# Tuning a minibinder against a MerR family regulator

A leucine stands out in the long N-terminal loop of this target, a MerR family transcriptional regulator from a Gammaproteobacteria bacterium. The starting design, a 93-residue minibinder, gathered hydrophobic side chains around it.

Target sequence: MASTPKQTLTGLILDDNCLFTLDEMSKACAVRIEFIIELVDEGIVEPMQRQRKQSQWSFTGRSMLRVRKARRLQQDLGINLAGIALVLDMLEENERLRERLSRLL

Starting binder: EEEEEEEEEEAQELIEENQDEIVDAMREAMKEMENGEPIGSIEIEINGEEATMSMLDKPKQNQLFVSFDFEDSFRDYGILFPKEELDEFLKNQ

Here is the predicted structure of the unmutated complex.
Amino acid sequence: MASTPKQTLTGLILDDNCLFTLDEMSKACAVRIEFIIELVDEGIVEPMQRQRKQSQWSFTGRSMLRVRKARRLQQDLGINLAGIALVLDMLEENERLRERLSRLL
Amino acid sequence: EEEEEEEEEEAQELIEENQDEIVDAMREAMKEMENGEPIGSIEIEINGEEATMSMLDKPKQNQLFVSFDFEDSFRDYGILFPKEELDEFLKNQ
Repeated sequence: MASTPKQTLTGLILDDNCLFTLDEMSKACAVRIEFIIELVDEGIVEPMQRQRKQSQWSFTGRSMLRVRKARRLQQDLGINLAGIALVLDMLEENERLRERLSRLL
Repeated sequence: EEEEEEEEEEAQELIEENQDEIVDAMREAMKEMENGEPIGSIEIEINGEEATMSMLDKPKQNQLFVSFDFEDSFRDYGILFPKEELDEFLKNQ
């Protein structure tokens, strides 16, 4: 057995590997629950069980990131939710294209 | 597939390279939560980039969730840590 090293923290990517309740999303993103519900209504984020009660909704880490980005866009730019949805979709597509390009070069 | 593995490896390296700073921030966040704040939120610097580290309780999973909100980037990583092990972990750092 190797020496007993200092314990390390284990990271994860905030994507589909973790699930959060509506309350956890509100706390982690520093937004009111009503804001998250508005984002769901606009299709900016989607809970895994949209057809169930809000108390039963689960959100992925990817959804958490989108809520944070939406908050920043609203606070910094003052655009409406439809505009936020468009910006977020474009930024994510840009990231996908850049990743594909980096592999070709 | 390879993209996801590479991203996970990069995130793990960042956490390991900055573990002392992250642990210090976790201690401060715990003090905020013990003082009645619903979430611990601490400014931190990771590899020269400023972020807000947030720590919150996930009681059904008996875990603490730590995440990093970078102002200038769309970084996607965090830490899920067993709540029952946290006090001992922090003492051994």

Besides surrounding that leucine, target Leu9, the binder paired its fourth strand with the loop and laid its sheet against the neighboring helices. All structures and binding effects described here were computed, and none has been tested by experiment. Each mutant was made from the best design so far, called the parent, and compared with it.

## 1. E3L, F65V and F74Y

Binder Glu3 formed a salt bridge with target Arg103 but lay near Glu99. In the binder's sheet, Phe65 touched target Leu14, Phe20 and Met64, while its loop residue Phe74 met target Lys69 and Leu91.

The modelled interface improved, and this mutant became the parent. Tyr74 added contacts with target Arg72 and Leu73 and a hydrogen bond to target Asp76. Val65 kept only Leu14, and Leu3 made little contact. The new hydroxyl and reduced charge repulsion may both have helped, but their effects were not separated.

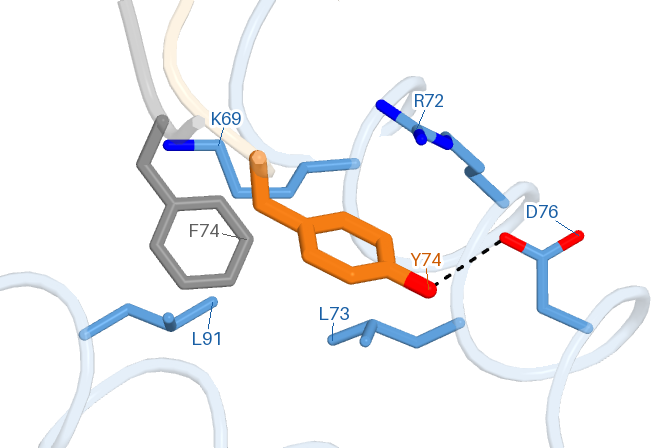
F74Y, with the old side chain in gray, the new one in orange, and target Lys69, Arg72, Leu73, Asp76 and Leu91 in blue. Dashes in these pictures mark polar contacts in a single prediction; only those that persist from model to model count as bonds in the text.

## 2. Q61K and D76N

Binder Gln61 had no stable partner, whereas binder Asp76, on strand 4, formed a salt bridge with target Lys69.

Predicted affinity was higher, and both mutations were kept. Asn76 lay against target Leu65 and Lys69 and hydrogen-bonded to the Leu65 backbone; Lys61 remained free. Unlike a carboxylate, an amide can donate a hydrogen bond, which may suit this site.

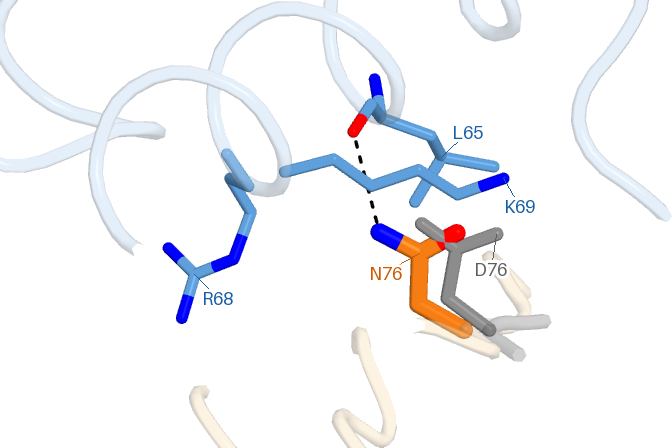
D76N beside target Leu65, Arg68 and Lys69.

## 3. Q63E and N92Q

Binder Gln63 and Asn92 only grazed target Cys18 and Gln7, respectively.

The pair was predicted to be neutral, so the parent stood. Glu63 had no lasting contact and Gln92 still brushed Gln7, suggesting that both positions were peripheral.

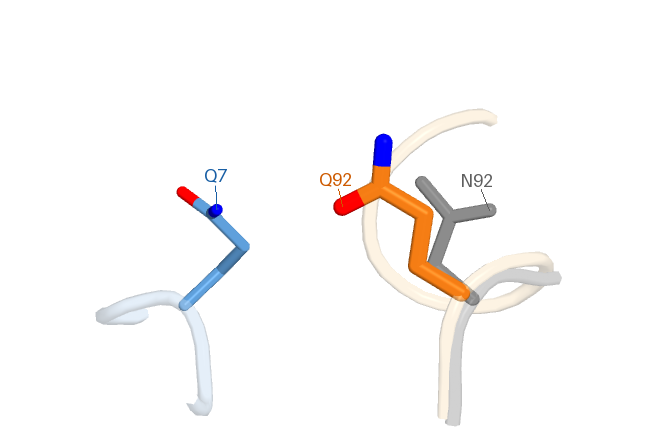
N92Q near target Gln7.

## 4. E8A, I39L and S54Y

Binder Glu8 touched target Ile13 near the like-charged Asp15. Ile39 rested on target Ala28, and Ser54 hydrogen-bonded to target Arg68.

Predicted affinity hardly changed, and the mutations were dropped. Ala8 and Leu39 preserved the packing, while Tyr54 lay against Arg68 and bonded to target Arg71, perhaps an even exchange.

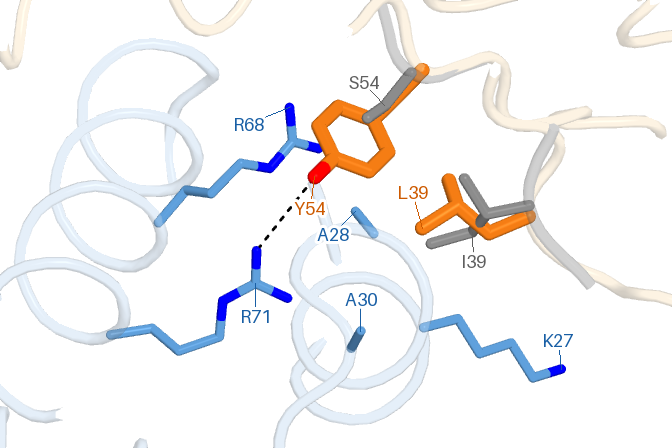
I39L and S54Y with target Ala28, Arg68 and Arg71.

## 5. Q12Y, F70M and G78S

Binder Gln12 hydrogen-bonded to the backbone of target Leu9. Phe70 and Gly78 used their own backbones to bond to target Arg72 and Leu14, respectively.

This mutant was inferior by the score. Tyr12 shifted to target Gly11 and Ile13, and Met70 kept its bond. Ser78 touched target Leu14 and Leu65 but lost the backbone pairing, so a side chain here may push the chains apart.

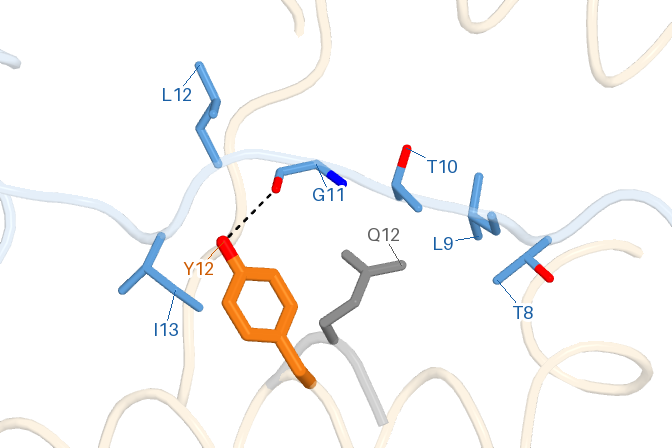
Q12Y along the target loop from Thr8 to Ile13.

## 6. I39F and G78L

The binder's loop residue Ile39 touched target Ala28, and Gly78 paired with target Leu14.

The modelled interface deteriorated. Phe39 made only glancing contact. Leu78 reached target Phe20, Gly61, Met64 and Leu65, but the backbone bond again disappeared. Extra hydrophobic packing apparently did not repay these losses.

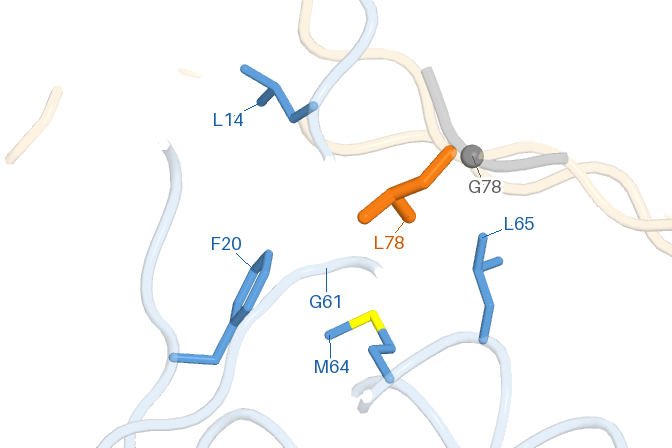
G78L among target Leu14, Phe20, Gly61, Met64 and Leu65.

## 7. Y74E, G78W and I79T

Binder Tyr74 bonded to target Asp76 beside Leu73 and Leu91. On strand 4, Gly78 paired with target Leu14 and Ile79 touched target Gly11.

The predicted effect was strongly negative. The binder could not be placed reliably, leaving no contacts to interpret. A carboxylate facing target Asp76 and a bulky indole at the strand pairing are both plausible causes.

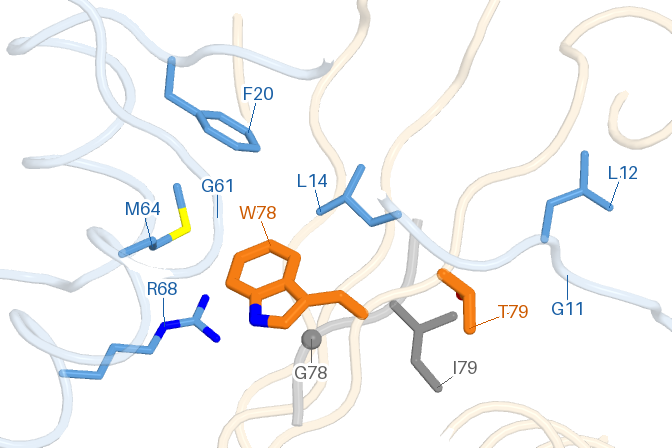
G78W and I79T with target Gly11, Leu12, Leu14, Phe20 and Met64.

## 8. L56I, Y74F and N76E

Binder Leu56 rested on target Lys27 and Ala28. Tyr74 and Asn76 hydrogen-bonded to target Asp76 and the target Leu65 backbone, respectively.

Predicted affinity was much lower. Phe74 lost target Asp76 and Leu91, Glu76 turned to a salt bridge with target Arg68, and Ile56 touched target Ala28 and Met64. The new ion pair probably could not replace the lost hydrogen bonds and packing.

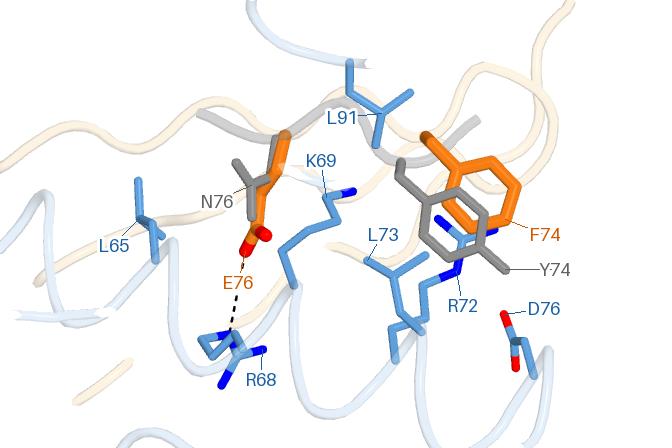
Y74F and N76E with target Leu65, Arg68, Asp76 and Leu91.

## 9. F70E, Y74L and N76I

The backbone of binder Phe70 bonded to target Arg72, while Tyr74 and Asn76 engaged target Asp76 and Leu65.

The combination was predicted to be highly deleterious, and no dependable binding geometry emerged. Leucine and isoleucine side chains cannot form hydrogen bonds, which offers one explanation, although Glu70 may also have contributed.

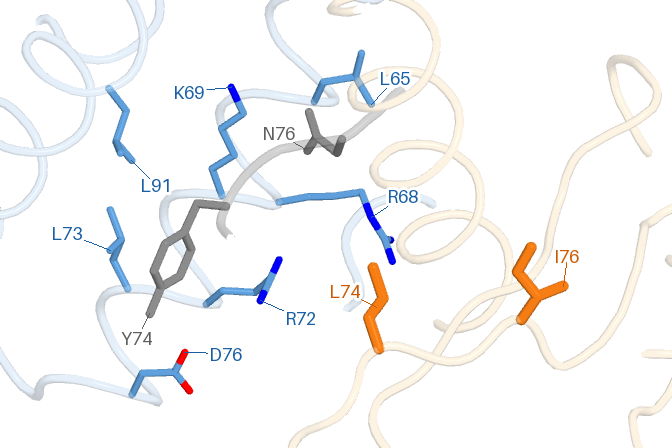
Y74L and N76I with target Leu65, Lys69, Asp76 and Leu91.

## 10. L3Y, E6N and F89E

Binder Leu3 brushed target Arg103, with which Glu6 formed a salt bridge. Phe89, on helix 2, covered target Gln7, Thr8 and Leu9.

The mutant was level with the parent by the score and was not kept. Tyr3 reached target Arg96, Asn6 lost the bridge, and Glu89 disengaged. The contacts do not readily explain why these losses were tolerated.

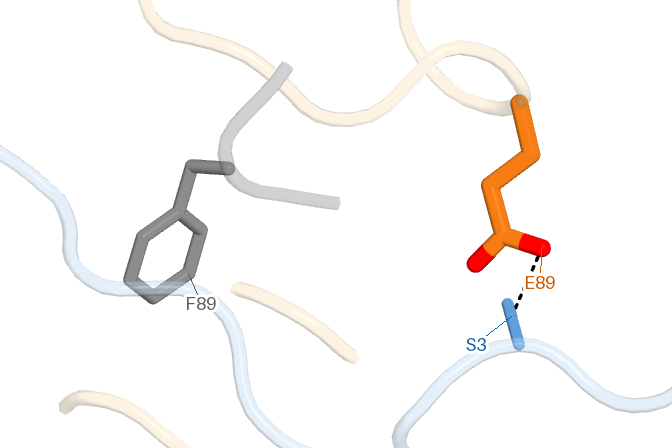
F89E shown with target Ser3.

## 11. I15Y, F70Q and L80I

Binder Ile15 touched target Leu9, and Phe70 bonded to target Arg72. Leu80 paired with the backbone of target Leu12 and nestled among Leu12, Leu14 and Cys18.

The predicted effect was negative. Gln70 and Ile80 kept their backbone bonds, but Ile80 lost its packing against Leu12, and Tyr15 traded Leu9 packing for a bond to that residue's backbone. Poorer hydrophobic coverage of the loop may be responsible.

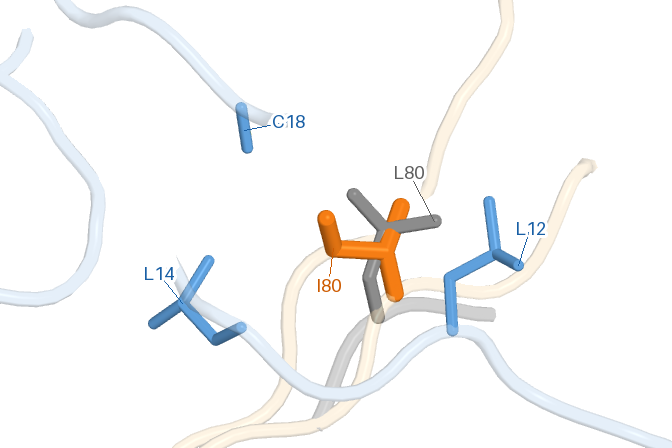
L80I beside target Leu12, Leu14 and Cys18.

## 12. Q12E, Q19Y and Y77P

Binder Gln12 and Gln19 hydrogen-bonded to the target backbone at Leu9, and Gln19 also at Gln7. Tyr77 grazed target Leu65.

Predicted affinity was lower. Glu12 disengaged, and Tyr19 retained only packing against target Thr8 and Leu9. Losing the amides may have loosened the loop, while Pro77, still near Leu65, may have strained its strand.

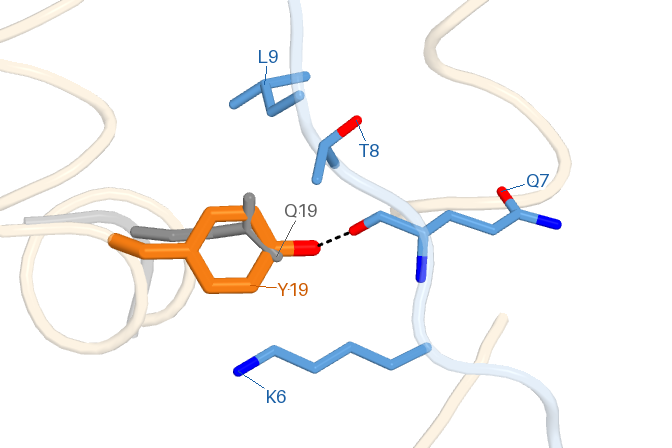
Q19Y beside target Lys6, Gln7, Thr8 and Leu9.

## 13. E8K, I39Q and L56V

Binder Glu8 lay on target Ile13 near Asp15. Ile39 and Leu56 both touched target Ala28, and Leu56 also met target Lys27.

This mutant was superior by the score and became the parent. Lys8 kept Ile13 and formed a salt bridge with Asp15, Gln39 bonded to the Lys27 backbone, and Val56 preserved the packing. Because mutant 4 removed the same negative charge without predicted benefit, creating an attraction may have mattered, although E8K was never tried alone.

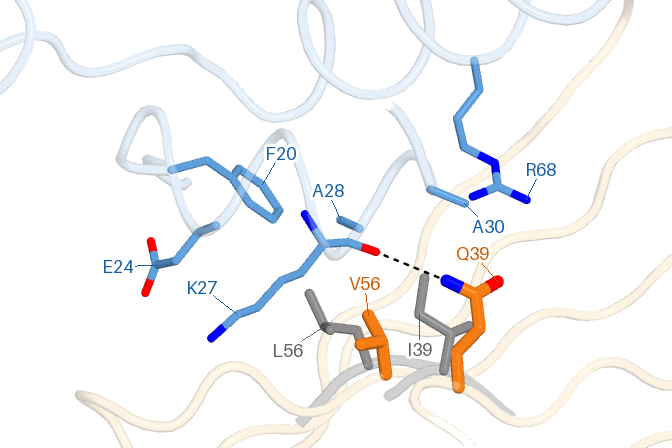
L56V and I39Q with target Phe20, Glu24, Lys27 and Ala28.

## 14. L3E, Q39V and N76D

In the new parent, Leu3 rested on target Arg103, while Gln39 and Asn76 bonded to the target backbone at Lys27 and Leu65.

The mutations were predicted to be deleterious. Glu3 gained a salt bridge with target Arg96, but Val39 and binder Asp76 merely touched target Ala28 and Lys69. Their inability to donate side-chain hydrogen bonds probably contributed, as may the loss of binder Lys8's salt bridge.

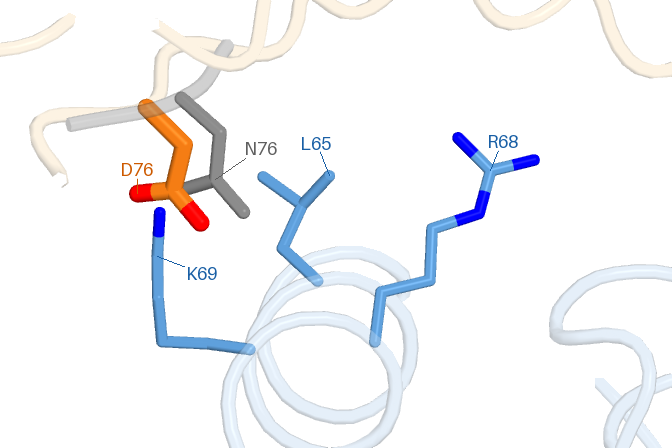
N76D beside target Leu65, Arg68 and Lys69.

## 15. Q19R and F81Y

Binder Gln19 bonded to target Gln7 and Leu9, and Phe81 covered target Leu9, Thr10 and Gly11.

The predicted effect was neutral, and the parent was retained. Arg19 kept only the Gln7 bond, while Tyr81 reproduced the packing, suggesting that either aromatic ring could serve.

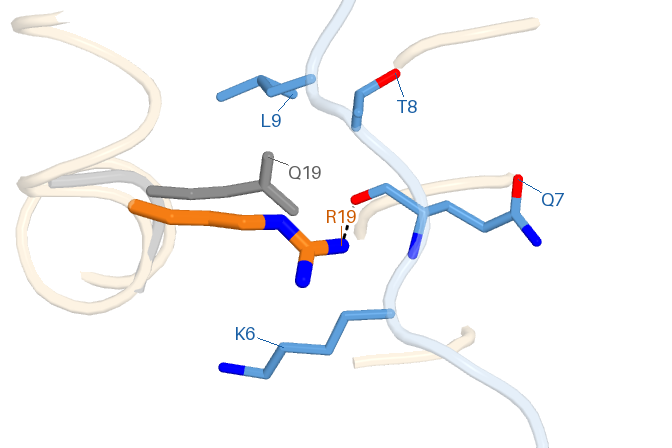
Q19R along the target loop from Lys6 to Leu9.

## 16. D69E, R75H and Q93H

Binder Asp69 formed a salt bridge with target Arg68 and touched Arg72. Arg75 skimmed target Arg72 and Glu95, and Gln93 brushed target Gln7.

The modelled interface deteriorated. Glu69 kept the bridge but left Arg72, His75 settled against Glu95, and His93 remained marginal. Binder Asp20 also lost its salt bridge with target Lys6. The longer acid may have fitted less well, but no single cause was evident.

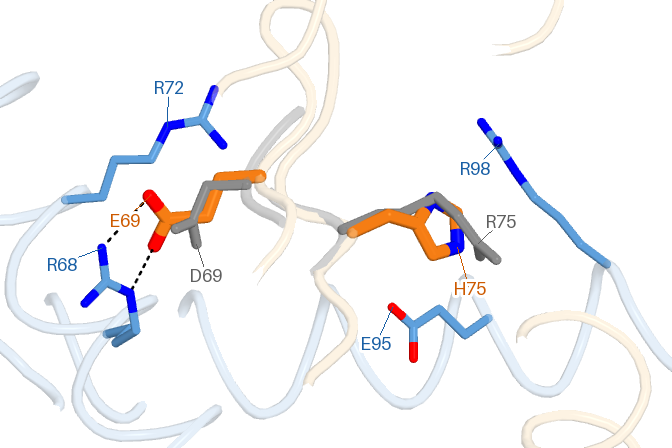
D69E and R75H with target Arg68, Arg72, Glu95 and Arg98.

## 17. L3E, V65F and Y74F

These mutations reversed those of mutant 1. Binder Leu3 touched target Arg103, Val65 met target Phe20, and Tyr74 bonded to target Asp76.

The mutant was far inferior by the score. Glu3 made little contact, and Phe65 shifted to target Leu14, Ala28 and Met64. Phe74 lost target Asp76 and Leu91, as in mutant 8, again implicating the hydroxyl without isolating it.

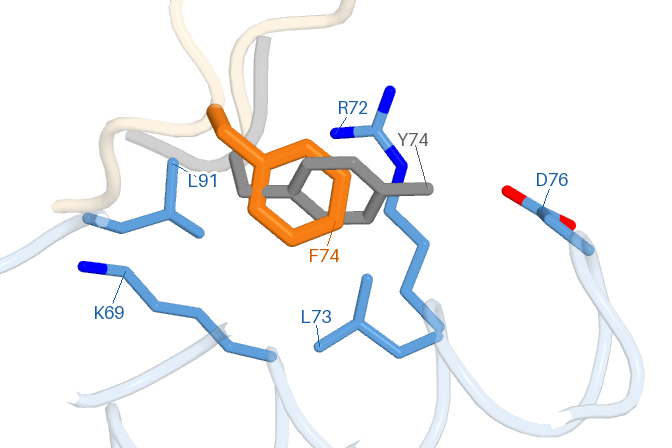
Y74F among target Lys69, Arg72, Leu73, Asp76 and Leu91.

## 18. E6D and F89Y

Binder Glu6 formed an ion pair with target Arg103, and Phe89 lay across target Gln7, Thr8 and Leu9.

Predicted affinity was lower. Asp6 kept the pair but approached target Glu99, Tyr89 lost Thr8, and binder Ile15 left Leu9. Since mutant 10 tolerated losing Phe89, charge repulsion or a shift of helix 1 seems a likelier cause than reduced ring contact.

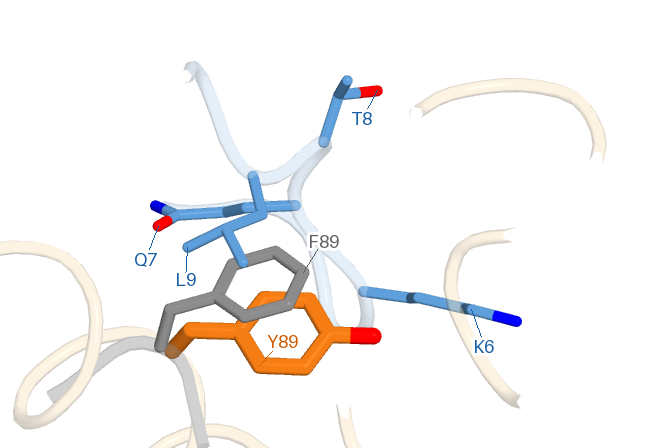
F89Y beside target Lys6, Gln7, Thr8 and Leu9.

## 19. L3Q, E4H and F89H

Binder Leu3 touched target Arg103, Glu4 lay near target Asp15 and Asp16, and Phe89 covered target Gln7 through Leu9.

The predicted effect was negative. Gln3 only grazed target Glu99, His4 bonded to target Arg62, and His89 bonded to the Gln7 backbone. Binder Ile15 and Met26 both left Leu9, which may have outweighed the new polar contacts.

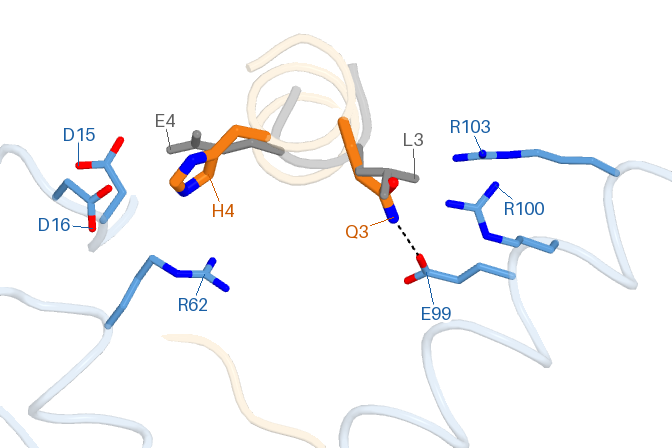
E4H and L3Q with target Asp15, Asp16, Arg62, Glu99 and Arg103.

## The resulting design and the target's preferences

Mutant 13 was the best design, far superior to the start by the score, and its interface was modelled with confidence. It carried E3L, E8K, I39Q, L56V, Q61K, F65V, F74Y and D76N.

Final binder: EELEEEEKEEAQELIEENQDEIVDAMREAMKEMENGEPQGSIEIEINGEEATMSMVDKPKKNQLVVSFDFEDSYRNYGILFPKEELDEFLKNQ

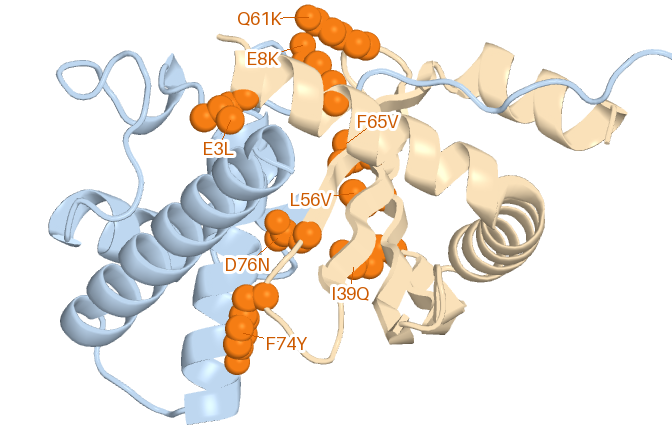
The final complex, with the target in pale blue, the binder in pale orange and the side chains that differ from the start as orange spheres.

Because mutations always came in groups, preferences at single positions remain inferences. The predictions most consistently favored tyrosine at binder position 74, with its ring against target Arg72, Leu73 and Leu91 and its hydroxyl at target Asp76. Every mutant that replaced it was far inferior by the score. They also favored amides at binder positions 76 and 39, bonding to the target backbone, and lysine at position 8, opposite target Asp15. Valine sufficed at positions 56 and 65.

Along the target's loop, the models favored backbone pairing through binder Gly78 and Leu80, with hydrophobic cover for target Leu9 from binder Ile15, Met26 and an aromatic residue at 81. They argued against adding a side chain at binder position 78, placing an acidic or aliphatic residue at 74 or 76, and trading the packing around target Leu9 for polar contacts.